# A nanobody against the helical face of an Alba-like protein

A surface that mixes exposed hydrocarbon with amides and charged groups poses an awkward problem: a binder has to cover the greasy parts without leaving polar atoms stripped of water and short of partners. The target here, a DNA/RNA-binding protein Alba-like domain-containing protein from Streptophytina, offered such a site, built mostly from helices.

The target sequence was: MEGITEGVNNLNIMDSSPSNNNNKKNRIQVSNTKKPLFFYVNLAKRYMQQYNEVELSALGMAIATVVTIAEILKNNGLAVEKKIMTSTIDMREESGGRPVQKAKIEILLAKSEKFDELMAAAAAEDALENEEQS

The starting nanobody (VHH) was: QVQLQESGGGLVQAGGSLRLSCVASGRTSSNRIEVWFRQAPGKERKFVAAILSGITEYAESVKGRFTISRDNAKNTVHLQMNSLKPEDTAVYYCHSFYLFTTRDYWGKGTQVTVSS

Computed backbone of the complex, before any changes:
């Protein structure tokens, strides 16, 4: 049970069923409290590499983090912004108090036209460094 | 390949300061993200601080006490740790990844011990 032997690949139990479409593998829910911003930047880059697109979402105070992630990727030439959706959602406290509205953002980013070129150039540089020519 | 080497760890009394350095060798660029993590014995690695192009981020437990900075001329990232507490005792790791590749790099770590 070395499910990790590849983990996700072996557990590619994603069915093709449309009924599961709401939880796409290329979606990232950003949280302000548990993971650093740059963890999400790297994850988003990997999802664009693998799926061509990544969807970022956040509620409340984490919205600033999502915007920052998107801007880092766009300013470095890796992503283009395909869609931004904003909304509010009502969240009810467990104790039955008044519902609390929270702002929500969803941003769809796609690979830029230069994404593959930039990644290939960097990989070539990594290969040269790995050889460590004296 | 980028190689990372941490230095600056050691033993210090609570309330004291240390300055960690992480030197990157190999070809680097401004698109690298440098991150400090720490790992206490028996615990998983936890995020401490990160920097990309002047944008910084800190774990809540170190805000106001730790400062991350980057010296691009020397390919060095620093972590200035002030007002140290026994809870900051850990091996501190430098971690780096390059926006344009899937490769990431880890240093070997430097021990920081804060005695009460």
């Amino acid at each position: 049970m070395e499910g990790i032997t590849e983990g996700v690949n072996n557990l590619n139990i994603m069915d093709s069923s449309p009924s599961n479409n709401n939880n796409k593998k290329n979606r990232i829910q950003v949280s302000n409290t548990k993971k650093p911003l740059f963890f999400y930047v790297n994850l988003a880059k990997r999802y664009m590499q693998q799926y061509n697109e990544v969807e970022l979402s956040a509620l409340g105070m984490a919205i600033a983090t999502v915007v920052t992630i998107a801007e880092i990727l766009k300013n470095n030439g890796l992503a283009v912004e395909k869609k931004i959706m904003t909304s509010t959602i009502d969240m009810r406290e467990e104790s039955g108090g008044r519902p609390v509205q929270k702002a929500k953002i969803e941003i769809l980013l796609a690979k830029s036209e230069k994404f593959d070129e930039l990644m290939a150039a960097a990989a070539a540089e990594d290969a040269l460094e790995n050889e460590e020519q004296s | 390949q980028v190689q990372l080497q941490e230095s600056g760890g050691g033993l210090v009394q609570a309330g004291g300061s240390l300055r960690l350095s992480c030197v990157a060798s190999g070809r680097t660029s401004s698109n690298r993200i440098e991150v400090w993590f720490r790992q206490a014995p028996g615990k998983e690695r936890k995020f401490v601080a990160a920097i990309l192009s002047g944008i910084t981020e800190y774990a809540e437990s170190v805000k106001g006490r730790f400062t991350i900075s980057r010296d691009n001329a020397k390919n060095t990232v620093h972590l200035q740790m002030n007002s140290l507490k026994p809870e900051d005792t850990a091996v501190y790791y430098c971690h780096s990844f390059y926006l344009f590749t899937t490769r990431d790099y880890w240093g070997k770590g430097t021990q920081v011990t804060v005695s009460s």

All structures and effects were computed, not measured in experiments. Numbering runs sequentially along each chain and follows no antibody scheme. Each design was made from the best one so far, the baseline, and compared with it.

## Across the three binding loops

The first design combined R27K in CDR1 with R103P in CDR3. Neither arginine had assignable contacts, since the starting nanobody could not be placed reliably on the target. The predicted effect was negative, and the start remained the baseline. The variant had no trustworthy placement either, so no contact explained the result.

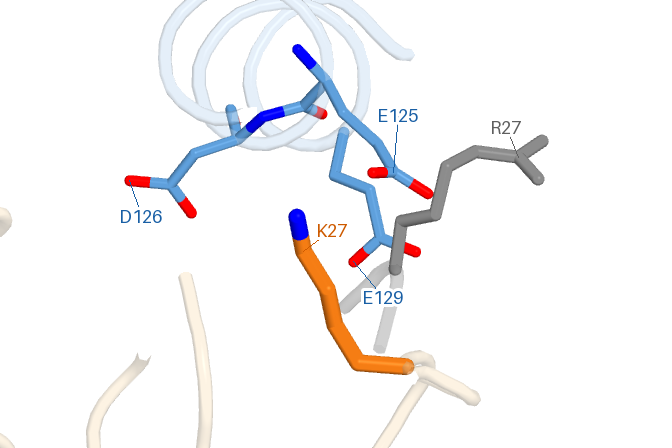
R27K near target E125, D126 and E129, with the old side chain in gray, the new one in orange and target residues in blue. These views use one predicted model apiece and draw its polar contacts as dashes; the description keeps to bonds found in a majority of the models.

Next, E57D shortened an acidic CDR2 side chain whose partners were likewise unknown. The modelled interaction got stronger, and this became the baseline. The nanobody now had a credible pose, with its D57 resting against target L37 and hydrogen bonding to that residue's backbone. Aspartate probably held the carboxylate at a suitable distance, with less flexibility to lose than glutamate.

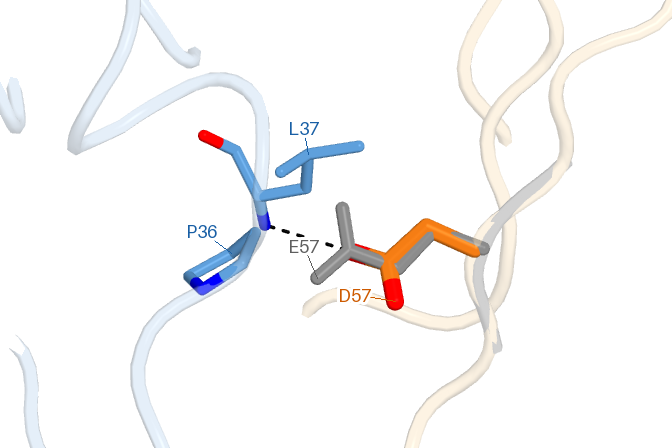
E57D beside target P36 and L37, with the old binder laid onto the new pose.

I33R and F100Y came together. In CDR1, I33 had lain against target F38, while F100 in CDR3 had touched target L78, L118 and A122. The pair was predicted to weaken binding greatly and was dropped. The complex lost its well-defined pose. Putting a charge against an aromatic patch may have been costly, but this design alone could not separate the replacements.

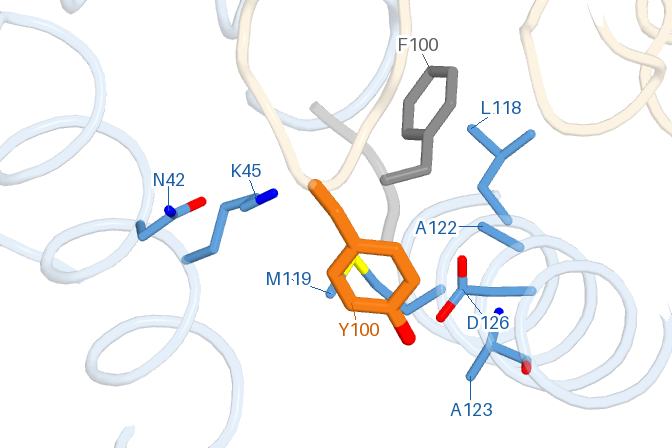
F100Y among target residues including K45, L118, M119 and A122.

The following design paired L52F in CDR2, where leucine had contacted target F38, with D104E in CDR3, where aspartate had only grazed target N9. It was expected to enhance affinity, and both replacements were kept. F52 reached target N76 as well as F38, and E104 hydrogen bonded to target N10. Binder F97 gained contact with target F38 as binder A50 lost it, and binder W106 left target G7. The broader ring, the longer acid or both could have helped.

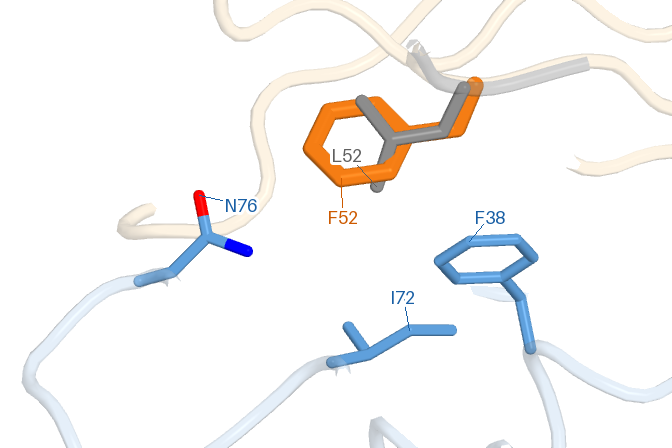
L52F with target F38, I72 and N76.

I33L moved just a methyl branch in the CDR1 side chain that leaned on target F38. The predicted effect was strongly negative, so isoleucine stayed. No dependable pose remained to inspect. Since leucine is about as hydrophobic, the position seemed to need isoleucine's β-branched shape, which arginine had also lacked.

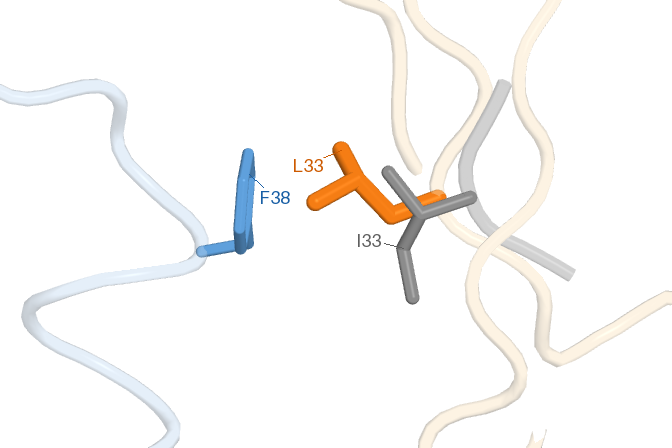
I33L next to target F38.

## CDR3 and the target helices

F97Q and L99F shifted an aromatic ring along CDR3. F97 had touched target V8, N9 and F38, while L99 had met target N76 and L78 and used its backbone to hydrogen bond with target K45. The modelled interaction became much stronger, and both replacements entered the baseline.

Q97 formed a hydrogen bond to target N42. F99 kept the leucine's contacts and extended to target V41 and I72. Elsewhere, binder R27, A50 and F100 picked up target E132, F38 and M119, respectively. An amide facing an amide and a ring filling a hydrophobic hollow were both plausible gains, though their shares could not be separated.

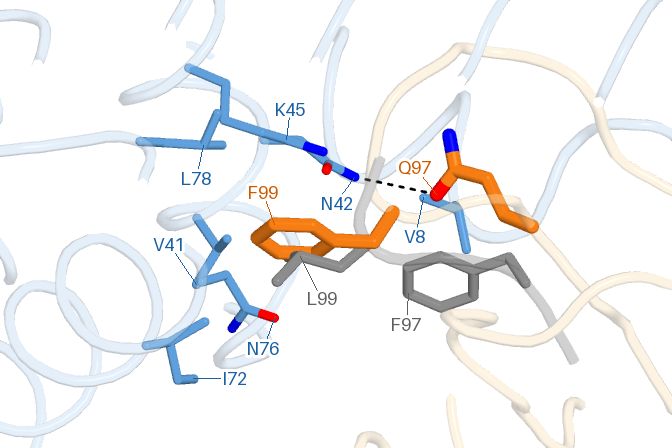
L99F and F97Q with target V8, V41, N42, K45, I72, N76 and L78.

F100Y was then tried alone, adding a hydroxyl to the ring that sat against target L78, M119 and A122. Predicted binding was essentially unchanged, and the baseline kept phenylalanine. Tyrosine hydrogen bonded to the backbone of target N76 and traded target M119 for L118. The new bond perhaps only repaid the cost of desolvating the hydroxyl. This tolerance also pointed to I33R as the likelier culprit in the earlier pair, although the baseline had since changed.

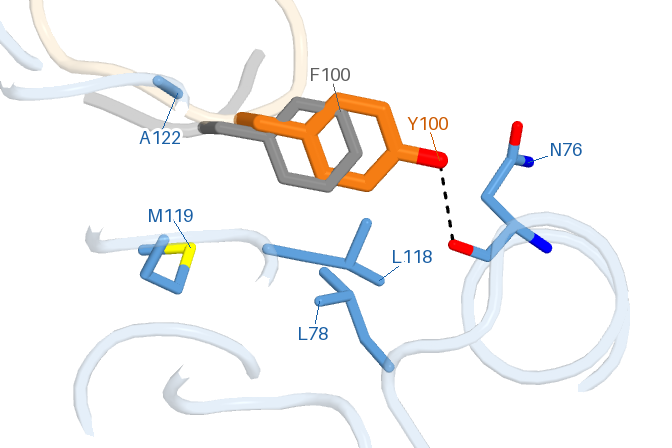
F100Y with target N76, L78, L118, M119 and A122.

The same F100Y replacement was combined with T28S, at a CDR1 threonine that had just brushed target E129. The predicted effect was neutral, and neither was retained. S28 found no lasting partner. Y100 again bonded to the target N76 backbone and touched target L78 and L118, while binder T101 met target D126. The threonine methyl at position 28 apparently mattered little.

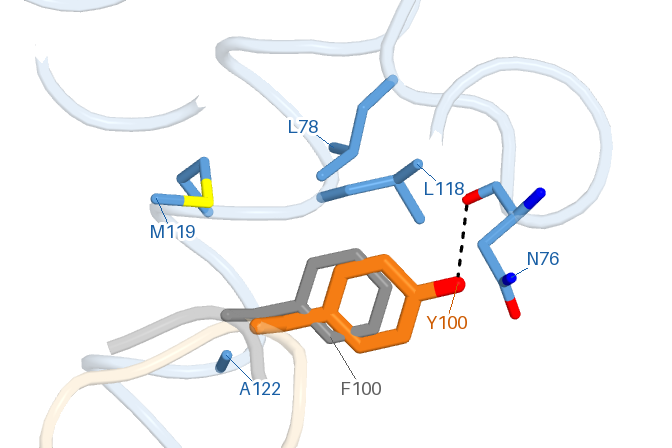
F100Y in the design that also carried T28S, with target N76, L78, L118, M119 and A122.

T101S removed a methyl group from the CDR3 residue lying against target A122. Expected affinity stayed about level, leaving the baseline as it was. Serine hydrogen bonded to target D126, but neighbouring binder F100 lost its contact with target A122. A polar gain may have offset a small loss of packing.

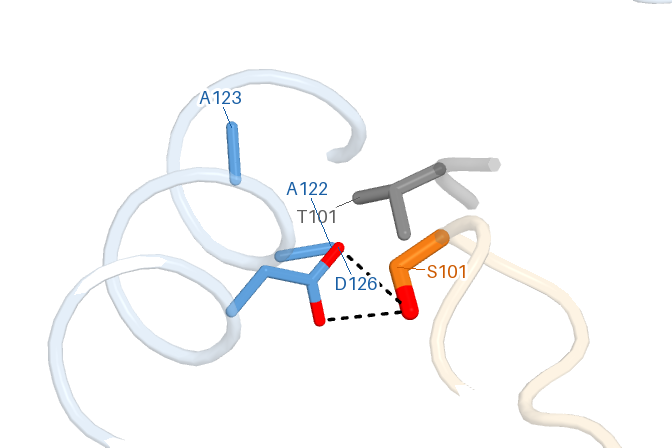
T101S beside target A122, A123 and D126.

T102D put a negative charge at a CDR3 position that had no consistent contact with the target. The modelled interaction was about as strong as before, and threonine stayed. D102 did form a salt bridge with target K45, but such pairs often yield little when both charges are already well hydrated, which may have been the case here.

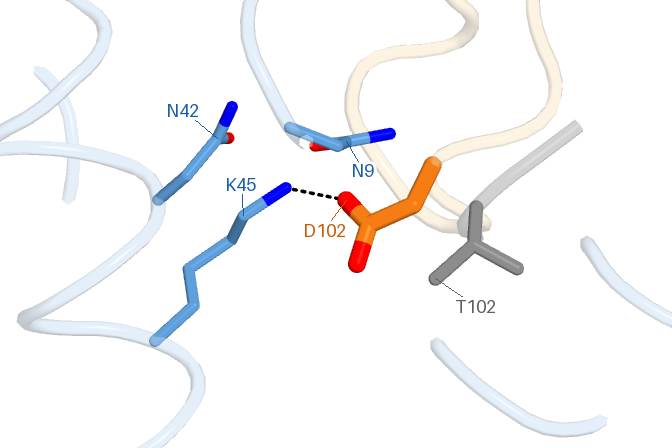
T102D with target N9, N42 and K45.

## Hydrogen-bonding positions in each loop

D57F exchanged the CDR2 carboxylate, which had touched target L37 and bonded to its backbone, for an aromatic ring. This was predicted to diminish binding sharply and was discarded. F57 spread over target L37, F38, T68 and I72, but the hydrogen bond was gone. Binder I55 lost target I72 and binder F100 lost target M119, while binder T101 gained target D126 and the T102 backbone bonded to target N9. Given that glutamate had also done worse, a short, precisely placed acceptor seemed more valuable here than extra hydrophobic surface.

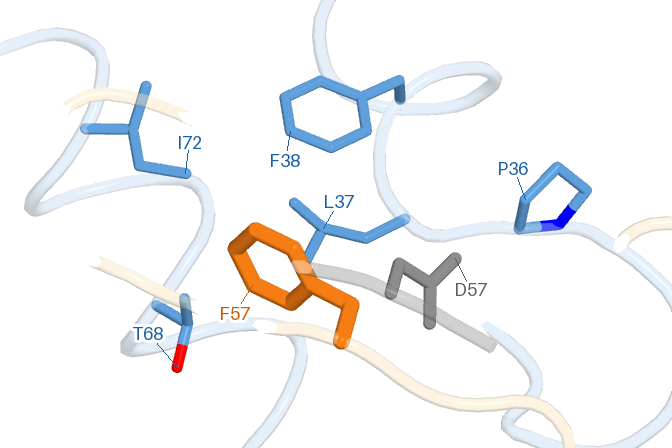
D57F among target P36, L37, F38, T68 and I72.

In CDR3, Q97E charged the partner of target N42, and F99L removed the ring that had spanned target V41, I72, N76 and L78. Together they were expected to reduce affinity, and the baseline stood. E97 still bonded to target N42, but L99 no longer reached target V41 or I72. The pose shifted: binder A50 and F52 lost target F38 and I72, respectively, and binder R27 left target E132 for a salt bridge with E125. An underfilled hollow was a likely cause, although the new charge could also have contributed.

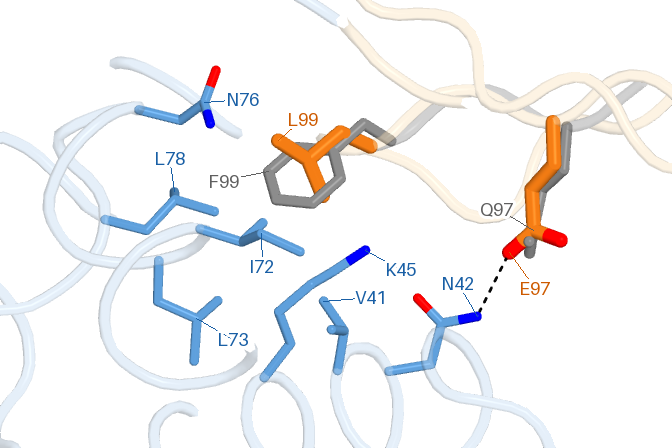
F99L and Q97E with target residues including V41, N42, I72, N76 and L78.

S29L replaced a CDR1 serine that had hydrogen bonded to target E129 through both backbone and side chain. Predicted binding hardly moved, so serine remained. Leucine gave up those bonds and lay against target E125 and D126, while framework E44 came near the like charge of target E6. This acidic stretch appeared to accept packing in exchange for hydrogen bonds.

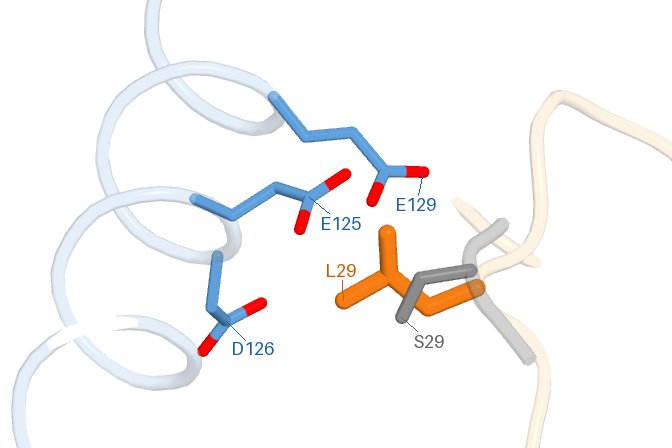
S29L near target E125, D126 and E129.

## The CDR3 tip and the target's C-terminal helix

F100Y and T102D were next combined, altering the ring on target L78, M119 and A122 and the threonine with no regular partner. There was no appreciable change in expected affinity, and neither was adopted. Y100 bonded to the target N76 backbone and touched target L78 and L118. D102 merely skimmed target N9, without its earlier salt bridge, and binder R27 lost target E132. That salt bridge was probably easy to give up.

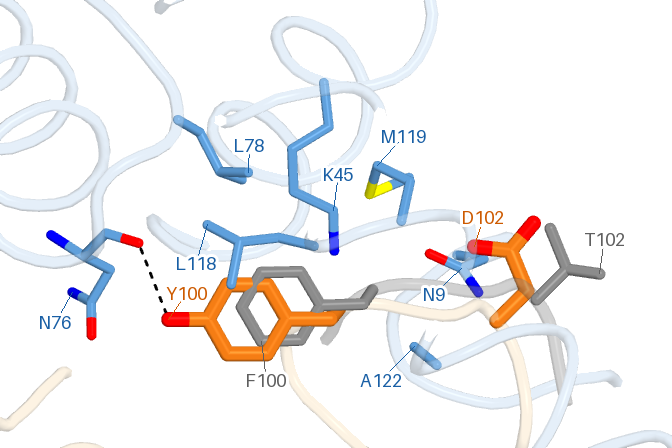
F100Y and T102D with target residues including N9, K45, N76, L78 and L118.

F100R and T101F changed that same ring and the adjacent threonine, which had rested on target A122. The modelled interaction got weaker, and both were set aside. R100 touched target L118 and A122 but not L78 or M119, F101 lay against target D126, and binder R27 again lost target E132. A charge on a hydrophobic patch and a ring beside an acid both looked like poor matches, and either might have been responsible.

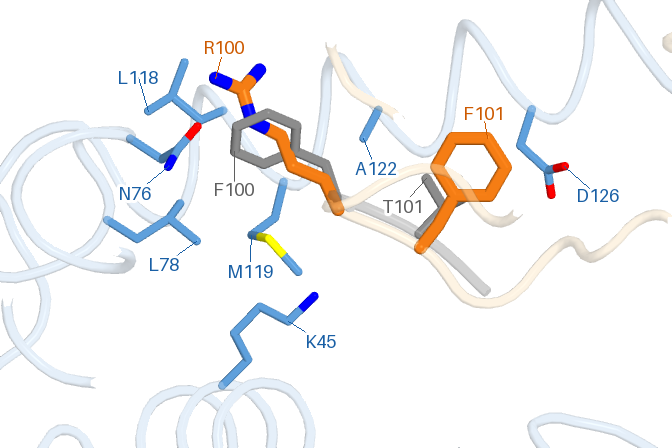
F100R and T101F with target residues including L78, L118, M119, A122 and D126.

R27L and F100L placed leucines where the CDR1 arginine had met target E132 and the CDR3 ring had covered target L78, M119 and A122. The predicted effect was negligible, and the baseline was kept. The pose shifted and L27 had no persistent contact, yet L100 preserved the phenylalanine's partners. This suggested that position 100 needed hydrophobic bulk more than aromaticity.

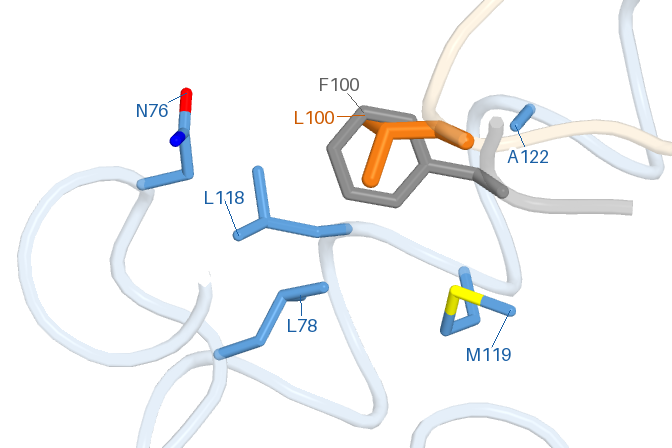
F100L with target N76, L78, L118, M119 and A122.

## The interface as a whole

The best design carried L52F, E57D, F97Q, L99F and D104E. It had a confidently modelled interface and was predicted to bind far more strongly than the start.

Its sequence was: QVQLQESGGGLVQAGGSLRLSCVASGRTSSNRIEVWFRQAPGKERKFVAAIFSGITDYAESVKGRFTISRDNAKNTVHLQMNSLKPEDTAVYYCHSQYFFTTREYWGKGTQVTVSS

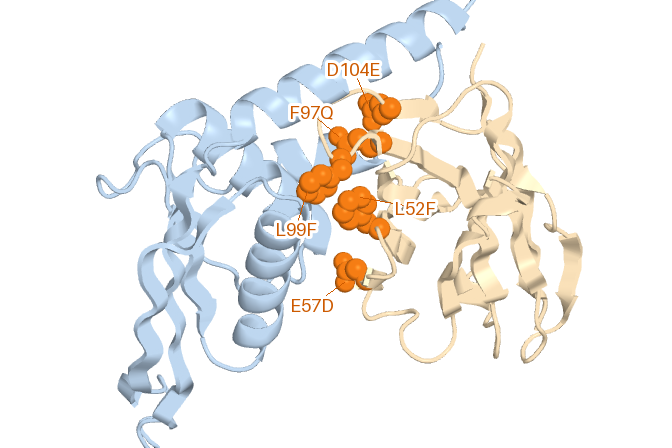
The whole final complex, with the target in pale blue, the binder in pale orange and side chains that differ from the start as orange spheres.

The predictions favored a closely fitted hydrophobic centre: binder I33 on target F38, binder F52 across target F38, I72 and N76, and binder F99 against target V41, I72 and L78. They also favored a short acid at binder position 57 for the target L37 backbone, and a neutral amide at 97 for target N42. Support for I33 and D57 came from single replacements, whereas F52, Q97, F99 and E104 were only judged in pairs. Binder position 100 accepted phenylalanine, tyrosine or leucine, each of which kept contact with target L78.

Binder positions 28, 29, 101 and 102 tolerated some change, but new hydrogen bonds or a salt bridge around the CDR3 tip brought no predicted gain. The changes to avoid, on these predictions, were reshaping I33 and replacing D57 with a ring, and probably also shrinking F99 or putting a charge at position 100.